# Mutating a nanobody against a C2 domain-containing protein

The target was a C2 domain-containing protein: MPFKKFRPKFSIYQVCITILEARYLPQNANPLVIVKVGNRKRRTVLREKTDNPIYNEYFVFDFTCSLDNLLNTRITIAVYLRTFVRLKFHGNTSFEVATVWEQPDRQYYHKWAVLTDPKDLTAGPKGYVKCNITVNVKDEKVKVHPEILDEDDIEGNLLLPIGGEKLPFRQRARYVFIVYRADGLPD

The starting nanobody was: DVQLVESGGGSVQAGGSLRLSCAASGRISSFSTMAWFRQAPGKEREFVVAITIEYGVTSYADSVKGRFTISVDNAKDTVYLQMNSLKPEDTAVYYCAAIKEDEDTDDLIPYWGLGTQVTVSS

Nothing was measured in a lab; the structures and the effects of the mutations all came from computer prediction.

## The CDR2 and CDR3 contacts

Swapped into the starting binder (numbered sequentially), arginine in place of Tyr55 and glutamate in place of Asp106 severely impaired predicted binding. Tyr55 had rested against target Ile34, Lys41, Arg43 and Leu87, where another positive charge was probably unwelcome. Asp106 had formed salt bridges with target Arg86 and Lys88. No reliable pose emerged.

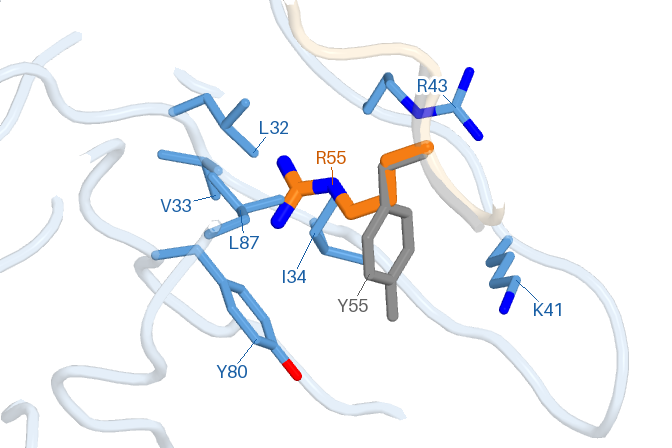
Arginine (orange) in place of Tyr55 (gray), laid onto the earlier pose, with target residues including Ile34, Lys41 and Arg43 in blue. Dashes in these pictures mark polar contacts in a single prediction; some don't hold up in repeat predictions, and the text doesn't count them.

The design with histidine in place of Thr58 and threonine in place of Asp106 was expected to bind less tightly than the start. Its placement was uncertain, but Thr58 had bonded to target Arg82 through its backbone, so I suspected the lost charge at 106 more.

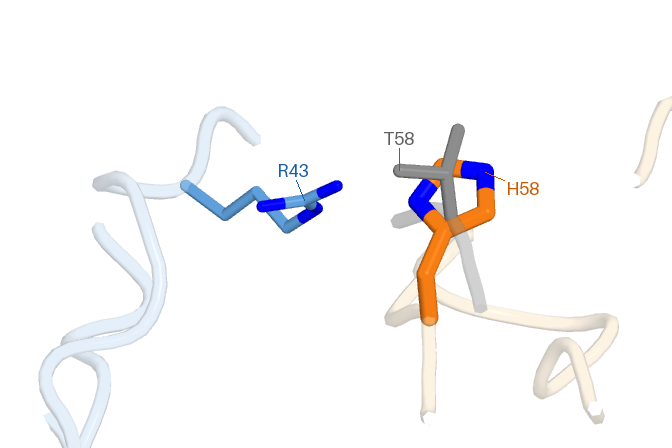
Histidine in place of Thr58, with target Arg43.

With glutamine in place of Ser59 and tyrosine in place of Leu108, the complex was predicted to form about as readily. Gln59 hydrogen-bonded to the target backbone at Val85 instead of Phe84, and Tyr108 reached target Val85 as well as Arg86. Both larger side chains fitted, but neither was kept.

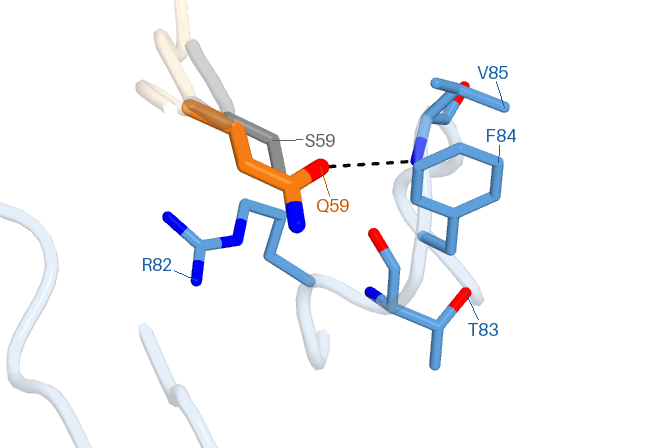
Glutamine in place of Ser59, with target Arg82, Phe84 and Val85.

For modelled binding, phenylalanine in place of Ile99 with aspartate in place of Glu103 was inconsequential. The ring covered target Val85 as isoleucine had, and neither acid at 103 made a lasting contact. The start remained the best design so far.

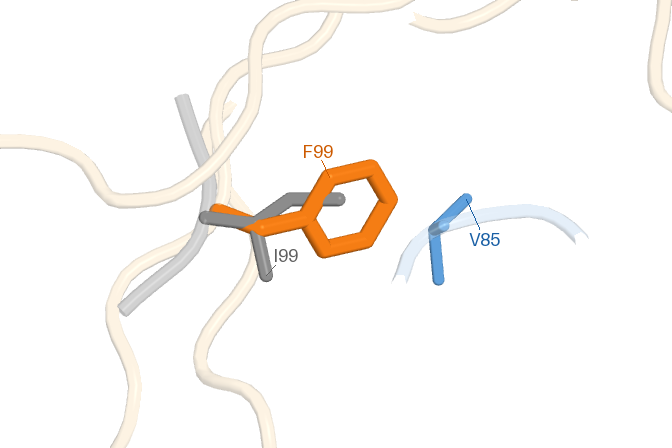
Phenylalanine in place of Ile99, with target Val85.

With glutamine in place of Glu54 and histidine in place of Tyr55, the nanobody was predicted to be an inferior binder. It could not be placed reliably. Neutralizing Glu54 ruled out its salt bridge to target Lys41, and the smaller, more polar histidine may have suited target Ile34 poorly.

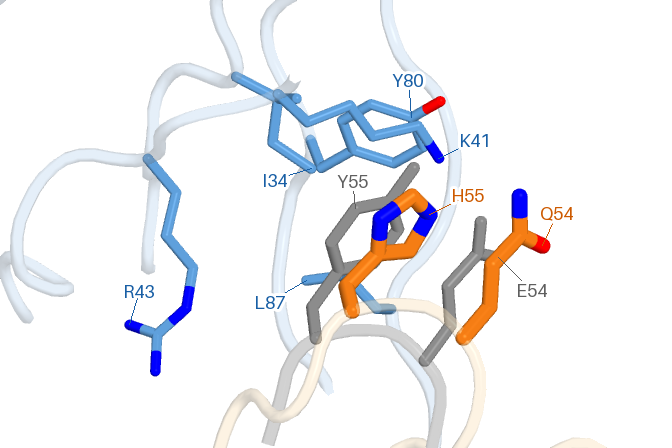
Glutamine and histidine in place of Glu54 and Tyr55, with target Ile34, Lys41 and Arg43.

Introducing leucine in place of Asp106 and methionine in place of Leu108 sharply weakened computed binding. Both original residues had touched target Arg86. There was no trustworthy pose to inspect, but leucine offered no charge to pair with that arginine or target Lys88.

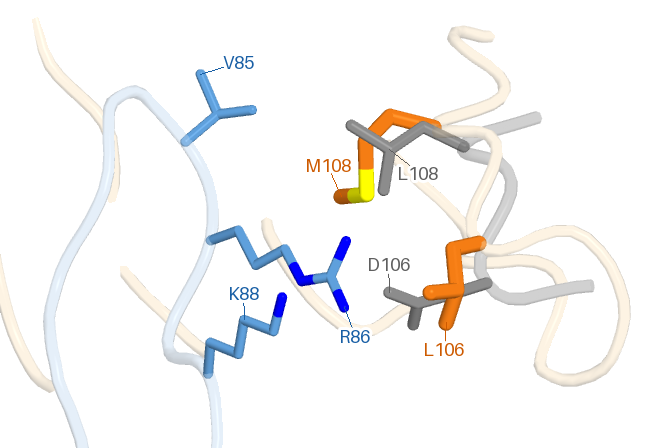
Leucine and methionine in place of Asp106 and Leu108, with target Val85, Arg86 and Lys88.

## Around target Val85 and the neighboring strands

The design carrying tyrosine in place of Thr33 and aspartate in place of Glu54 was expected to bind far less tightly. Thr33 had sat against target Val85 and hydrogen-bonded to its backbone. The pose was unresolved, but a bulky ring could have crowded that loop, and the shorter acid could have fallen short of target Lys41.

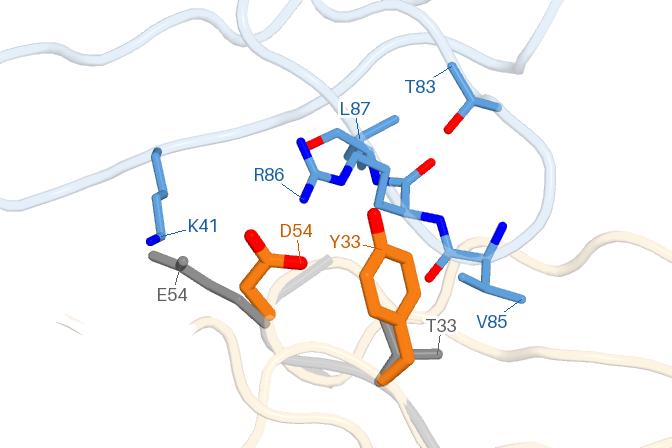
Tyrosine and aspartate in place of Thr33 and Glu54, laid onto the earlier pose, with target Lys41 and Val85.

Given phenylalanine in place of Tyr55 and leucine in place of Val57, the binder was predicted to form its complex much less readily. Val57 had nestled among target Leu32, Arg82 and Leu87, perhaps too closely for leucine's shape. With no dependable pose, the contacts could not explain so large a loss from such conservative mutations.

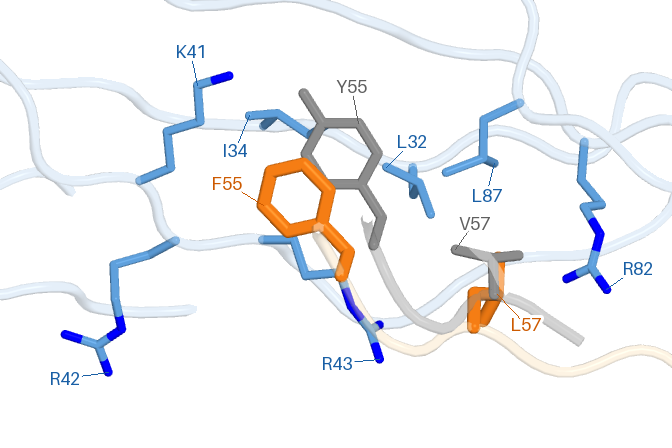
Phenylalanine and leucine in place of Tyr55 and Val57, with target Leu32, Ile34, Arg82 and Leu87.

For predicted binding, valine in place of Glu101 with tyrosine in place of Pro110 was beneficial. Position 101 traded a salt bridge with target Arg86 for packing against it, while binder Leu108 loosened its contact there. Tyr110 only grazed target Val85, where proline had made no steady contact. Nonpolar packing along the arginine's stem may have helped, though neither mutation was isolated. This became the best design so far.

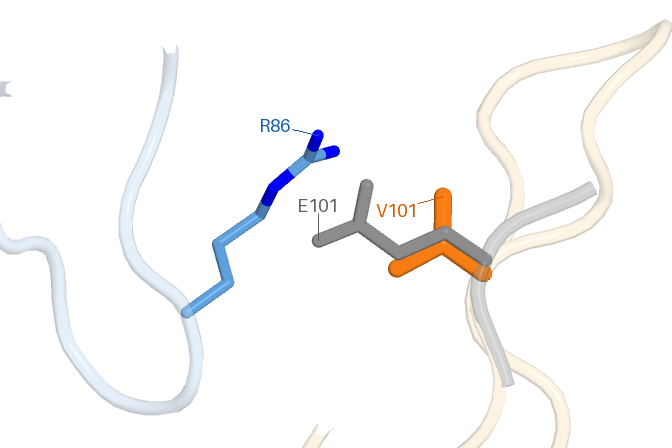
Valine in place of Glu101, with target Arg86.

With alanine in place of Thr33 and phenylalanine in place of Tyr55 added to it, the nanobody was modelled as a far inferior binder. No convincing pose appeared. Two hydrogen-bonding hydroxyls were gone: Thr33's to the backbone of target Val85, and Tyr55's, which now reached target Lys41.

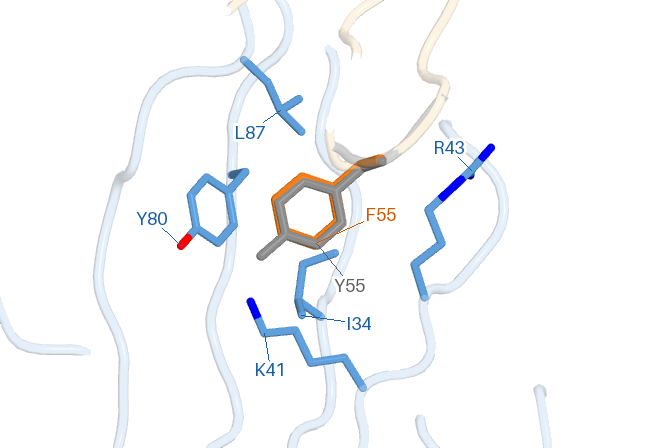
Phenylalanine in place of Tyr55, laid onto the earlier pose, with target Ile34, Lys41 and Arg43.

Swapped into the best design so far, serine in place of Asp106 and valine in place of Leu108 greatly impaired predicted binding. The placement was again uncertain. Since Leu108 had only brushed the target, losing the salt bridges to target Arg86 and Lys88 seemed the likelier cause.

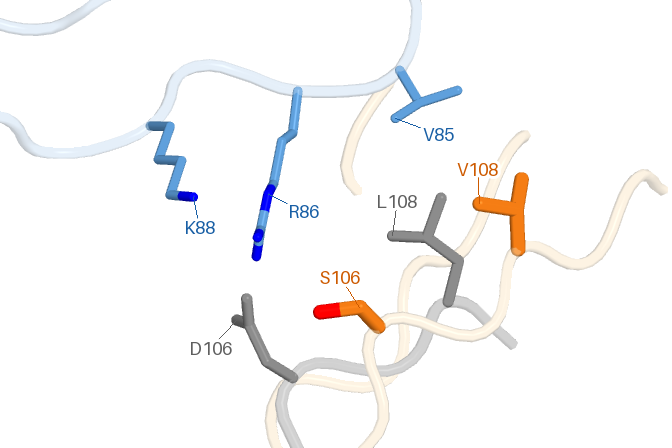
Serine and valine in place of Asp106 and Leu108, with target Val85, Arg86 and Lys88.

The design with glycine in place of Tyr55 and lysine in place of Leu108 was expected to bind much more weakly. Glycine removed the ring lying on target Ile34 and Lys41, and lysine may have repelled target Arg86, although no credible pose was available to check.

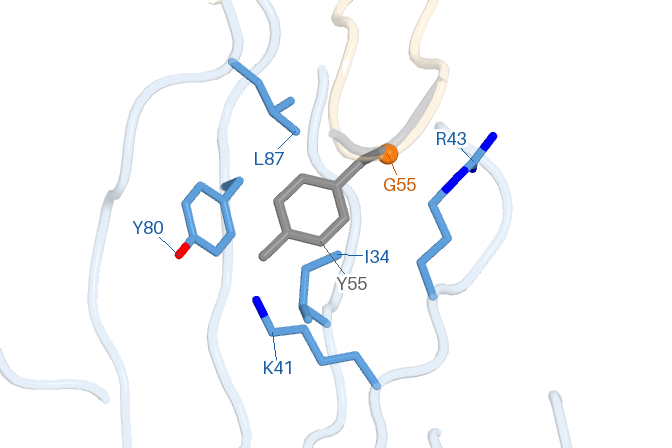
Glycine in place of Tyr55, laid onto the earlier pose, with target Ile34, Lys41 and Leu87.

With phenylalanine in place of Tyr55 and glutamate in place of Asp104, the complex was predicted to form more readily, and both were carried forward. Phe55 lost the hydrogen bond to target Lys41 but lay against target Ile34, Lys41 and Arg43. Position 104 made no steady contact before or after, while binder Asp106 regained a backbone hydrogen bond to target Arg86. The tyrosine hydroxyl thus looked dispensable, which shifted suspicion in the earlier Phe55 designs to Leu57 and Ala33.

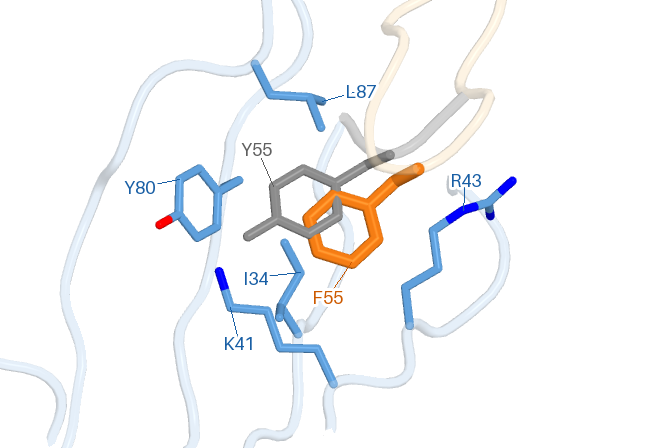
Phenylalanine in place of Tyr55, with target Ile34, Lys41 and Arg43.

## Along the target loop from Arg82 to Leu87

For computed binding, glutamate in place of Thr33 with glutamine in place of Leu108 was harmful. The binder docked differently. Glu33 kept the contact with target Val85 and added Thr83, Phe84 and Arg86, while the backbone at 108 bonded to target Gln27 and Asn28. These additions apparently did not make up for leaving the old pose.

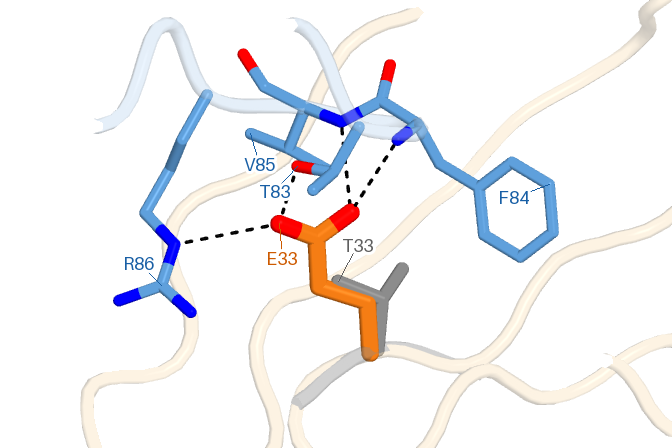
Glutamate in place of Thr33, with the old binder laid onto the new pose beside target Thr83 through Arg86.

With isoleucine in place of Val57 and arginine in place of Ser59, the nanobody was predicted to be a poorer binder. Both positions kept their partners, but Arg59 brought a probably repulsive charge close to target Arg82. Binder Thr58 and Asp106 lost backbone hydrogen bonds, and Phe55 lost its packing against target Arg43.

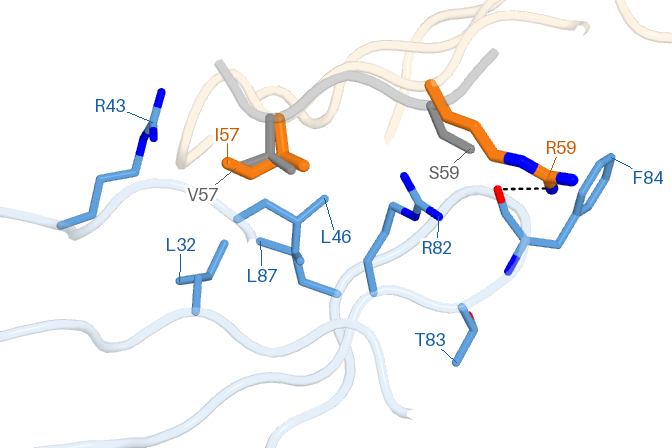
Isoleucine and arginine in place of Val57 and Ser59, with target Leu32, Arg43, Arg82 and Phe84.

Put into the best design so far, glutamates in place of Thr33 and Thr52 boosted predicted binding, and both were kept. Glu33 gave up the hydrogen bond to target Val85 but stayed against it and formed a salt bridge with target Arg82. Position 52 shifted from target Arg86 to Leu87. The backbones of binder Ala50 and Val57 also bonded to target Arg82, and Leu108 settled back against target Arg86. Extra negative charge plausibly suited this basic stretch.

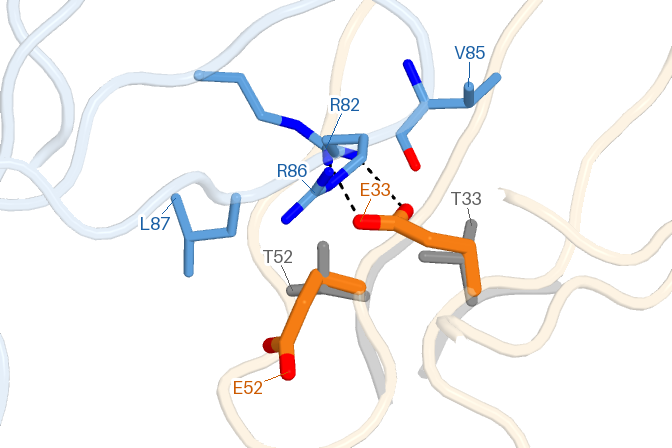
Glutamates in place of Thr33 and Thr52, with target Arg82, Val85, Arg86 and Leu87.

## The edges of CDR3 and CDR1

The design with arginine in place of Lys100 and threonine in place of Asp107 was expected to bind about as well as the best design so far. Neither position held the target steadily before or after, although binder Asp106 lost its backbone bond to target Arg86. The pair was not retained.

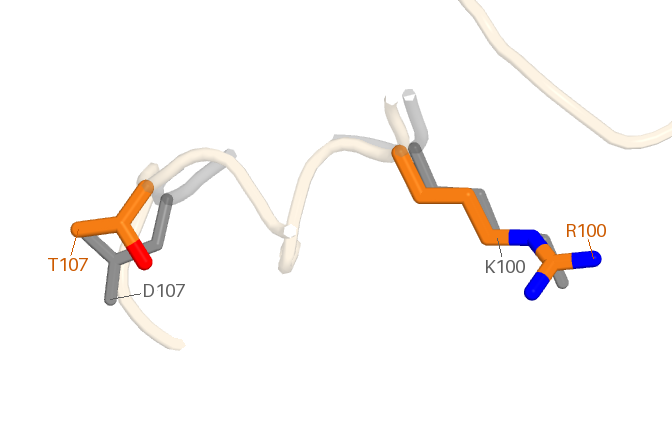
Arginine and threonine in place of Lys100 and Asp107, with no target residue near enough to draw.

Given asparagine in place of Ser32 and glutamine in place of Leu108, the binder was predicted to form its complex far less readily. Position 32 made no lasting contact either way. Gln108 left target Arg86 for Gln27 and Asn28 in an altered pose. Both Gln108 designs had moved, which implicated the glutamine without isolating it.

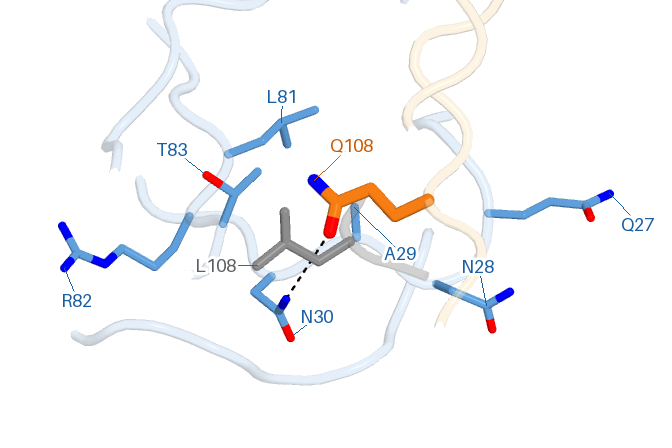
Glutamine in place of Leu108, with the old binder laid onto the new pose beside target Gln27 and Asn28.

## The whole interface

The best design overall carried glutamates in place of Thr33, Thr52 and Asp104, phenylalanine in place of Tyr55, valine in place of Glu101 and tyrosine in place of Pro110. It was predicted to bind far better than the start, with moderate confidence in its interface.

Its sequence was: DVQLVESGGGSVQAGGSLRLSCAASGRISSFSEMAWFRQAPGKEREFVVAIEIEFGVTSYADSVKGRFTISVDNAKDTVYLQMNSLKPEDTAVYYCAAIKVDEETDDLIYYWGLGTQVTVSS

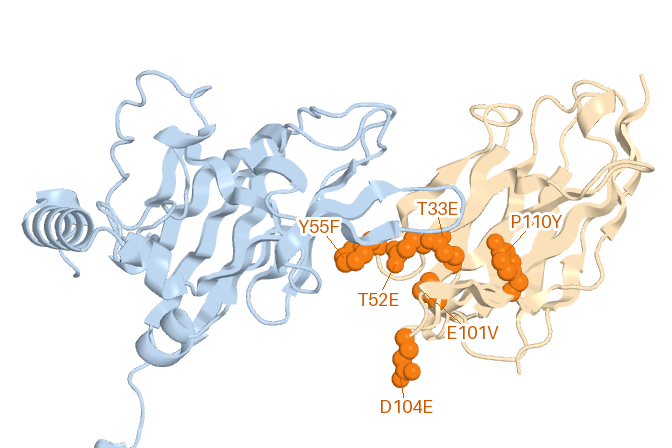
The final complex, with the target pale blue, the binder pale orange and side chains differing from the start as orange spheres.

The predictions favored acidic binder residues facing the basic surface: Glu33 at target Arg82, Glu54 at target Lys41 and Asp106 at target Arg86. Binder Lys65 supplied the reverse pairing with target Glu48. They also favored nonpolar packing, with a ring at 55 on target Ile34, Lys41 and Arg43, and a compact valine at 57 by target Leu32 and Leu87. Binder Phe47 and Ile99 covered target Val85, while Val101 and Leu108 lay along target Arg86.

Because mutations came in pairs, preferences at single positions remained inferences. Within that limit, the predictions favored keeping Asp106, Glu54 and Val57, and avoiding positive charge at 55 or 59, glycine or histidine at 55, alanine or tyrosine at 33, and glutamine or lysine at 108.